Design review of a minibinder against a VOC domain-containing protein

The target is a VOC domain-containing protein from Pseudomonadota, possibly a single domain of it.

Target sequence: MKNAISWVEIPSTQLEQAQAFYQAVLNCSLRREPMGPSEGAVFPYEGEGVGGALIAGPTASAPGAGGVLVYLDASPSLDAALARVIQAGGSIALPRQALPPGMGFFAHIVDLDGNRVGLHALA

Starting binder sequence: GRLERIRAFAEEHATDVQEASPNALKHLNEEGYQVVLLSEEDPDAPVVIRILDPELGRAIVYTVPKKAFDEFEAQ

Modelled complex:
Amino acid sequence: MKNAISWVEIPSTQLEQAQAFYQAVLNCSLRREPMGPSEGAVFPYEGEGVGGALIAGPTASAPGAGGVLVYLDASPSLDAALARVIQAGGSIALPRQALPPGMGFFAHIVDLDGNRVGLHALA
Amino acid sequence: GRLERIRAFAEEHATDVQEASPNALKHLNEEGYQVVLLSEEDPDAPVVIRILDPELGRAIVYTVPKKAFDEFEAQ
Repeated sequence: MKNAISWVEIPSTQLEQAQAFYQAVLNCSLRREPMGPSEGAVFPYEGEGVGGALIAGPTASAPGAGGVLVYLDASPSLDAALARVIQAGGSIALPRQALPPGMGFFAHIVDLDGNRVGLHALA
Repeated sequence: GRLERIRAFAEEHATDVQEASPNALKHLNEEGYQVVLLSEEDPDAPVVIRILDPELGRAIVYTVPKKAFDEFEAQ
């Protein structure tokens, strides 16, 4: 097993605003795609990288602070991403934490839908 | 009050200033601001402060050095 996950979904009831939020926070562009009866905004990924999407519609789970915690890649800087969370209207549930040397830093944020999401970067 | 003091501090010490999304307004306290620590323990982590700008009807987000903020709070 190369990776523990093969896809990630973050639910939203306000997909346009959620897309703008994550594009700002991660400094990236998401692409809108139909996903069966639901619609997604797909995070960029390359090669054998693991992708994911914001998802809205009947197949999406309910947004919220409980349950599974996914860590998104906030490279190159966790502090910069966290500042963008605040600028985009989110909040910080757990401020920056250091991991053992060489493993980087993480934090937990709350997005516009109330999901608790992890962010990780090596700096 | 504290709002006037924190706005003056933020305007004087900010290393970055950005207009926030309208979605940021809901996080302001009743005085019109919110202080967010990006790290509790790292002296090099910045502090981010959301403050209502009444002329814009938006929050302005100030990034300030934690050392400066700690000195401000110690007064």

All structures and outcomes here are computed, with each mutation's effect inferred from a predicted interface rather than measured.

The first variant changes the binder's serine 21 to leucine, leucine 38 to methionine and arginine 50 to serine, and is computed to be neutral. Loop positions 21 and 38 keep their backbone hydrogen bonds to target Gln87 and Arg96. Strand position 50 loses its bonds to the backbone of target Ile86 and Gly90, but binder His27 gains one to Gly90, perhaps compensating. The starting design remains the baseline, which only a favorable variant replaces.

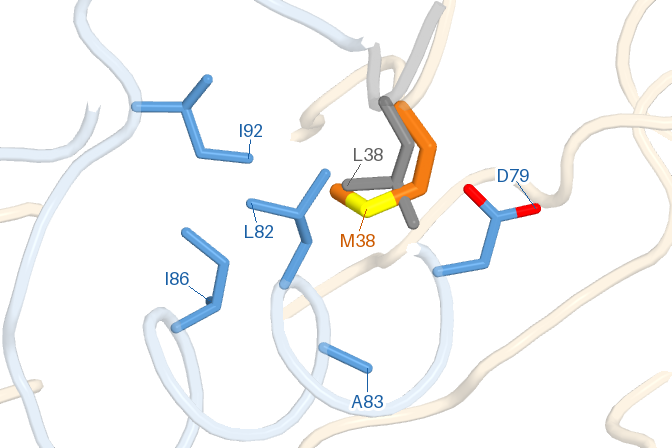
Leucine 38 to methionine near target Leu82 and Ile92, with the old side chain gray, the new one orange and target residues blue. The close-ups each come from a single predicted structure, whose polar contacts are dashed; the text goes by what most predictions agree on, which may be fewer bonds.

Changing asparagine 23 to phenylalanine and leucine 38 to valine is computed to be strongly unfavorable. In the baseline, Asn23 of the second helix rests against target Leu112, and Leu38 against target Asp79 and Leu82. The variant cannot be placed reliably, and either mutation could be responsible.

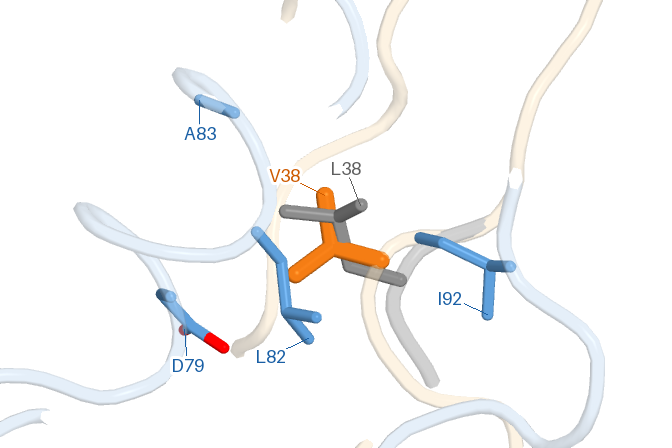
Leucine 38 to valine, overlaid on the earlier pose beside target Asp79 and Leu82.

Leucine 38 to lysine, alone, is computed to be highly unfavorable and leaves the binder's position uncertain. The likely cause is a charge introduced where leucine meets the target's nonpolar Leu82, despite the acidic Asp79 nearby.

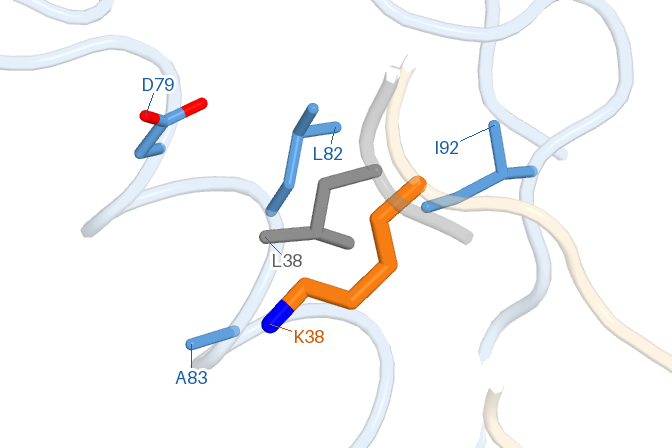
Leucine 38 to lysine near target Asp79, Leu82 and Ile92.

Serine 21 to proline with valine 36 to phenylalanine is computed to be very unfavorable, with no dependable arrangement of the complex. Proline has no amide hydrogen and may disrupt the backbone pairing with target Gln87. On the second strand, phenylalanine may crowd target Ile86, which valine contacts.

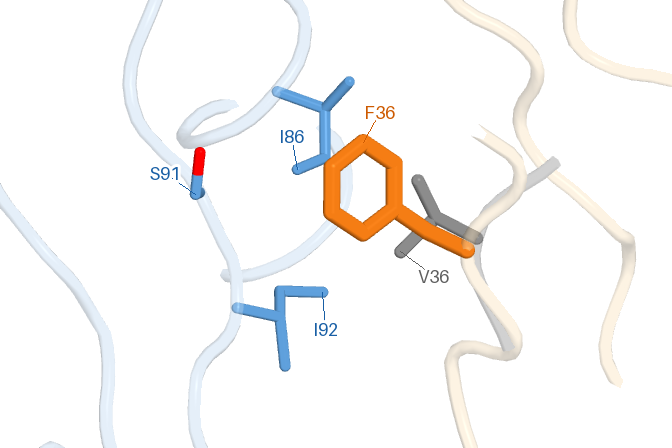
Valine 36 to phenylalanine near target Ile86, Ser91 and Ile92.

For glutamine 18 to glutamate, the computed effect is negligible. Both of these similarly shaped side chains reach from the first strand to lie against target Gln87, suggesting that the contact tolerates a negative charge. Glutamine stays.

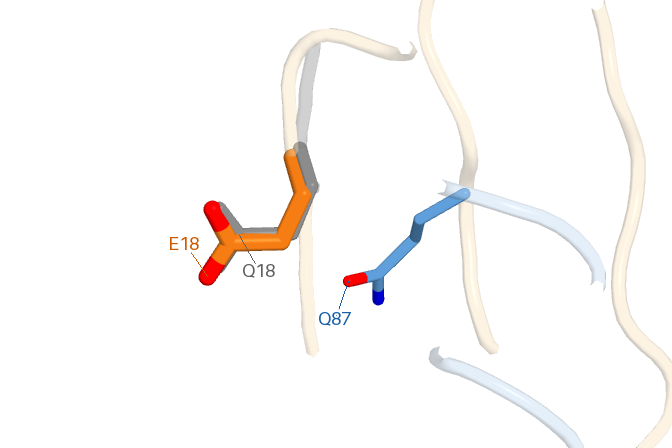
Glutamine 18 to glutamate beside target Gln87.

Together, glutamate 40 to serine and valine 48 to leucine are computed to be strongly unfavorable. The baseline's loop residue Glu40 leans on target Pro95, and Val48 in the third strand meets target Ile86. Serine may be too short or leucine too bulky, but there is no trustworthy structure to decide.

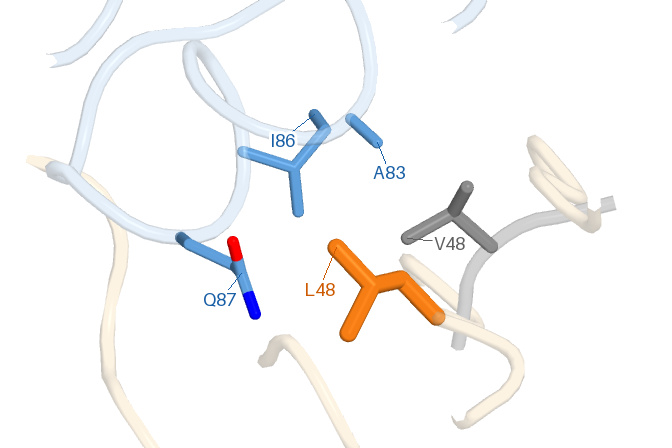
Valine 48 to leucine near target Ala83, Ile86 and Gln87.

Glutamate 71 to alanine is computed to be favorable and joins the baseline. Neither residue consistently touches the target from this site in the third helix, so contacts do not explain the gain. Alanine's preference for helices may contribute.

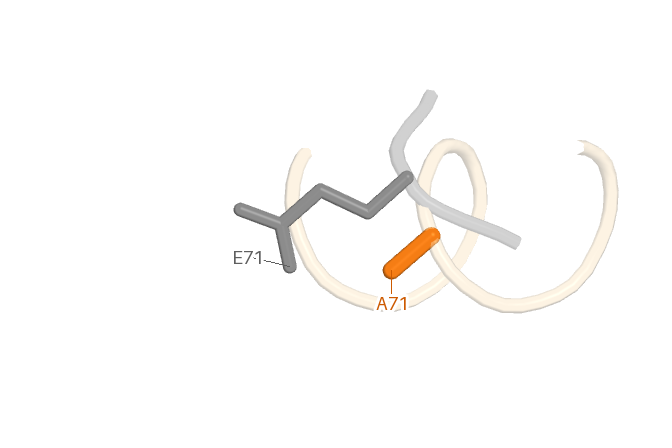
Glutamate 71 to alanine, with no target residue near enough to draw.

A variant with proline 22 to glutamate, leucine 37 to glutamine and proline 46 to leucine is computed to be unfavorable. Helix position 22 makes no lasting contact, and strand positions 37 and 46 only graze target Pro95 and Asp79, before and after. Binder Val61 loses its packing against target Ile86, possibly because removing two prolines loosens the fold.

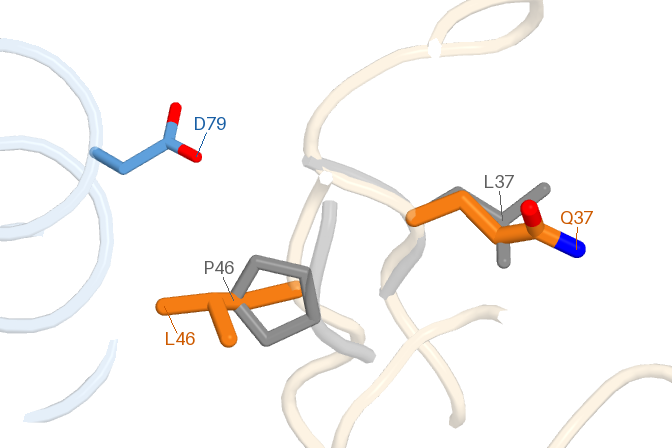
Leucine 37 to glutamine and proline 46 to leucine, with target Asp79.

By itself, aspartate 42 to tryptophan is computed to be highly unfavorable, and the binder finds no clear placement. This loop aspartate forms a salt bridge with target Arg96. Losing the charge pair, adding a large ring, or both probably account for the result.

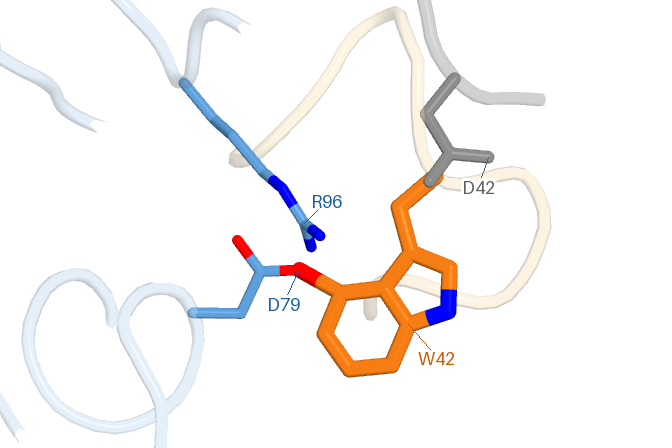
Aspartate 42 to tryptophan near target Asp79 and Arg96.

Valine 48 to alanine with arginine 50 to valine is computed to be favorable, and both are carried forward. Ala48 still meets target Ile86, while Val50 only brushes it and gives up arginine's hydrogen bonds. Binder Leu38 shifts from target Asp79 to Ala83, and binder Ser39 now packs against target Arg96, while Asp42 keeps only its salt bridge. Smaller side chains on the third strand may let the binder settle better against the target helix.

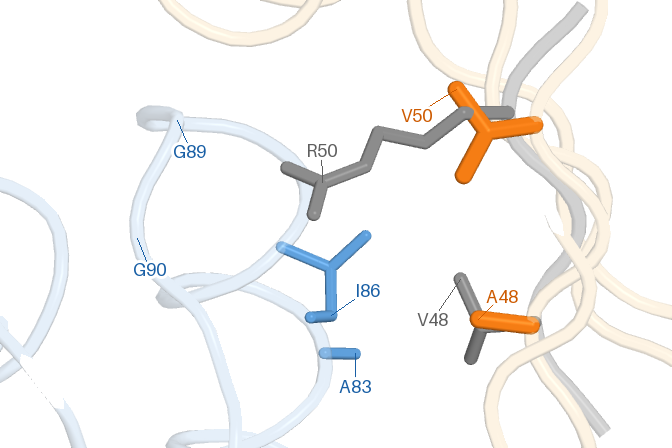
Arginine 50 to valine and valine 48 to alanine near target Ile86 and Gly90.

Changing only leucine 38 to phenylalanine is computed to be strongly unfavorable, and no convincing complex emerges. Leucine fits against target Leu82 and Ala83. Since phenylalanine is also nonpolar, the trouble is probably the size and rigidity of its ring.

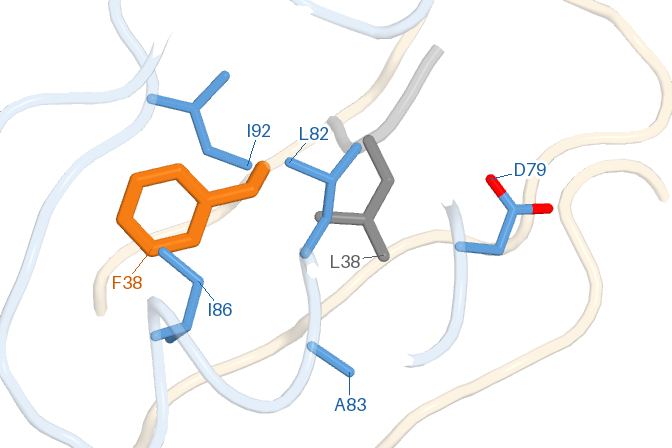
Leucine 38 to phenylalanine, overlaid on the earlier pose near target Leu82 and Ala83.

Lysine 26 to asparagine, leucine 37 to isoleucine and serine 39 to tryptophan are jointly computed to be very unfavorable. Helix residue Lys26 only skims target Gly89 and Leu112, and Leu37 skims target Ile92 and Pro95. Loop residue Ser39 sits against target Arg96, where tryptophan may not fit, though the variant's placement is too uncertain to tell.

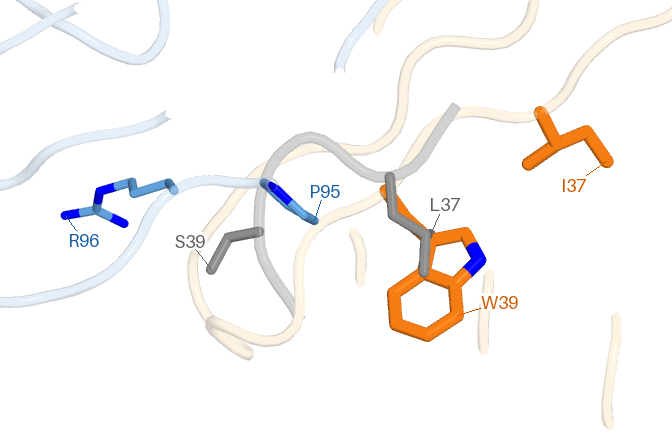
Serine 39 to tryptophan and leucine 37 to isoleucine, overlaid on the earlier pose near target Pro95 and Arg96.

Pairing serine 21 to proline with leucine 37 to isoleucine is computed to be highly unfavorable. The binder docks differently, with Pro21 against target Ile86 and Gly89 and Ile37 just reaching target Asp79. The backbone bond to target Gln87 is gone, a plausible weakness of both Pro21 variants.

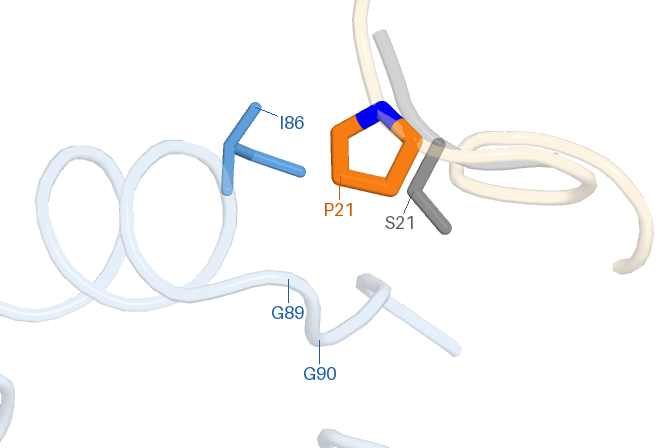
Serine 21 to proline near target Ile86 and Gly89, with the old binder overlaid on the new pose.

The computed effect of glutamate 40 to arginine with alanine 48 to glutamine is strongly unfavorable, and the docking is unresolved. Arginine beside target Pro95 could be repelled by target Arg96, while glutamine brings a longer, polar group to target Ile86.

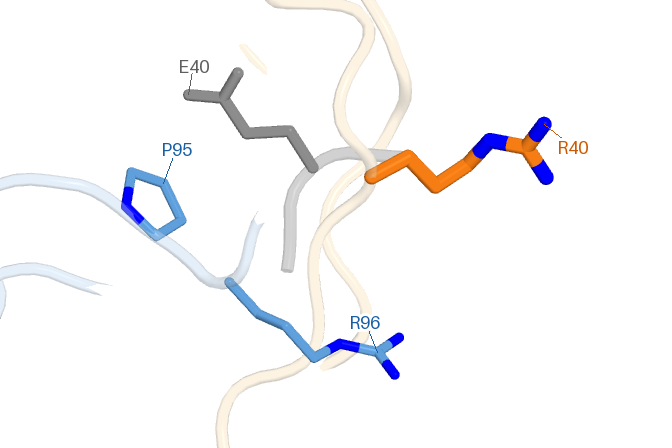
Glutamate 40 to arginine near target Pro95 and Arg96.

Histidine 27 to serine, valine 36 to alanine and aspartate 42 to asparagine are computed to be very unfavorable together. Position 27, in the second helix, loses its hydrogen bond to the backbone of target Gly89. Ala36 keeps target Ile86 but loses Ile92, and neutral Asn42 cannot form the salt bridge with target Arg96. Any of these losses could matter.

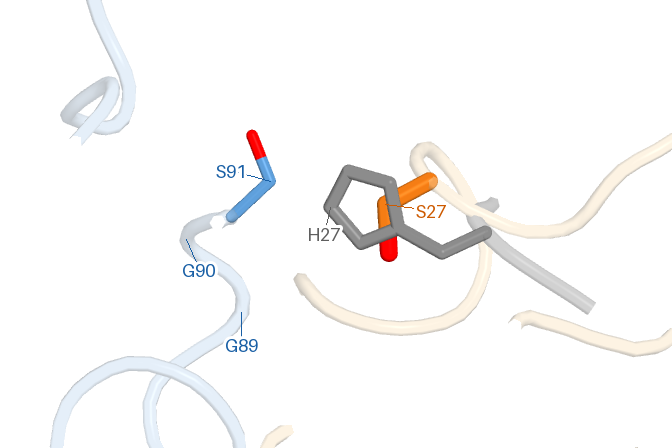
Histidine 27 to serine near target Gly89, Gly90 and Ser91.

With histidine 27 to leucine and leucine 38 to lysine, the result is computed to be strongly unfavorable, without a reliable binding geometry. Leucine's side chain cannot hydrogen-bond to target Gly89, but Lys38 is already damaging alone, so the cost at position 27 is unknown.

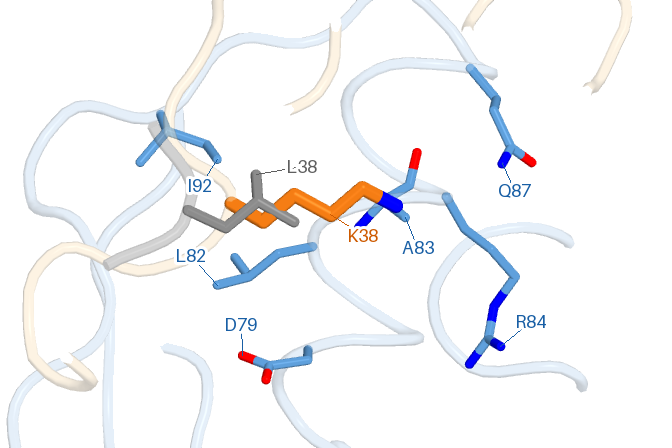
Leucine 38 to lysine, overlaid on the earlier pose near target Leu82, Ala83 and Ile92.

Combining aspartate 16 to asparagine, glutamate 40 to tryptophan and valine 61 to serine is computed to be highly unfavorable. Strand position 16 still only grazes target Gln87, while position 61, on the fourth strand, loses its packing against target Ile86 and Gln87. The binder reorients, with Trp40 on target Asp79, Leu82, Ala83 and Ile92, suggesting that the ring competes for Leu38's patch.

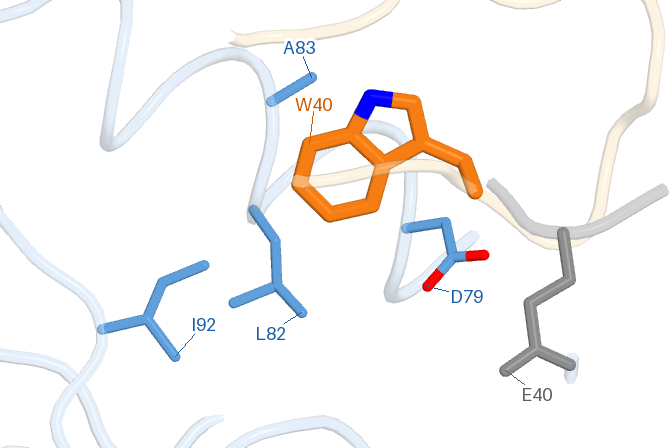
Glutamate 40 to tryptophan near target Leu82 and Ile92, with the old binder overlaid on the new pose.

Isoleucine 6 to leucine, leucine 37 to proline and alanine 45 to glycine are computed to be favorable, and all enter the baseline. Position 6, in the first helix, has no steady target contact, and Pro37 and loop residue Gly45 only brush target Pro95 and Arg96. Binder Leu38 gains packing against target Ile92, perhaps because proline and glycine adjust the backbone around it.

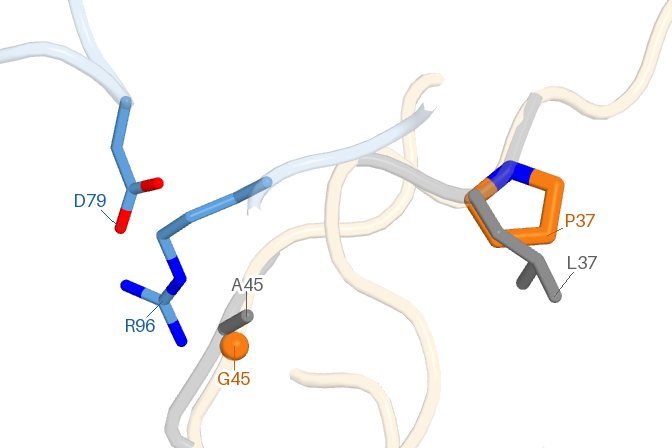
Leucine 37 to proline and alanine 45 to glycine, with target Asp79 and Arg96.

Changing valine 36 to tyrosine, aspartate 42 to glycine and valine 61 to isoleucine is computed to be strongly unfavorable. Tyr36 adds contact with target Ser91 and Ile61 keeps valine's partners, but Gly42 loses target Arg96. Binder Glu41 takes over the salt bridge and bonds to the backbone of target Ala98. These additions apparently cannot offset losing Asp42 or accommodating larger side chains.

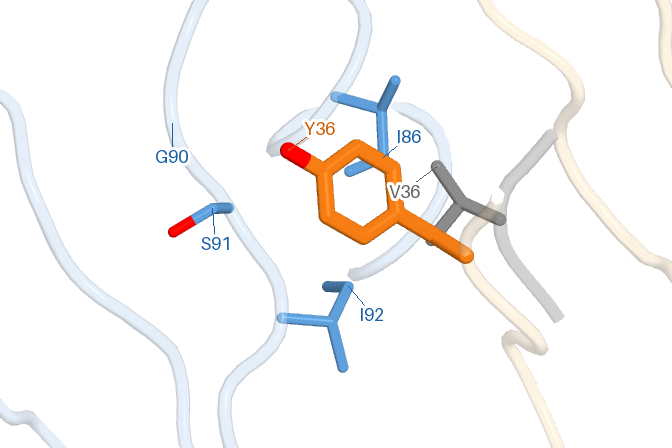
Valine 36 to tyrosine near target Ile86, Ser91 and Ile92.

The best design carries Leu6, Pro37, Gly45, Ala48, Val50 and Ala71. It is computed to be far more favorable than the start, with a confidently predicted interface.

Final binder sequence: GRLERLRAFAEEHATDVQEASPNALKHLNEEGYQVVPLSEEDPDGPVAIVILDPELGRAIVYTVPKKAFDAFEAQ

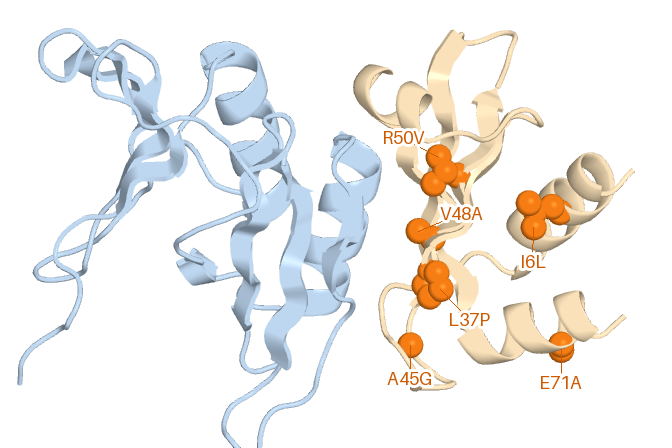
The final complex, with the target pale blue, the binder pale orange and side chains that differ from the start as orange spheres.

The predictions favor a binder that covers target Leu82, Ala83, Ile86 and Ile92 with modestly sized aliphatic side chains. The clearest case is binder Leu38, which also pairs its backbone with target Arg96. Methionine is tolerated there in combination, whereas lysine and phenylalanine should be avoided. Around target Ile86, the favored binder residues are Val36, Ala48 and Val61, with Val50 alongside, although none is tested alone.

At the edges of this patch, the predictions favor keeping an acidic Asp42 opposite target Arg96, Ser21 backbone-bonded to target Gln87, and His27 hydrogen-bonded to target Gly89. Tryptophan at binder position 42 is unfavorable by itself. Proline at 21, aromatic rings at 36, 39 or 40, and longer side chains at 48 appear only in unfavorable combinations, so they are best avoided, though with less certainty.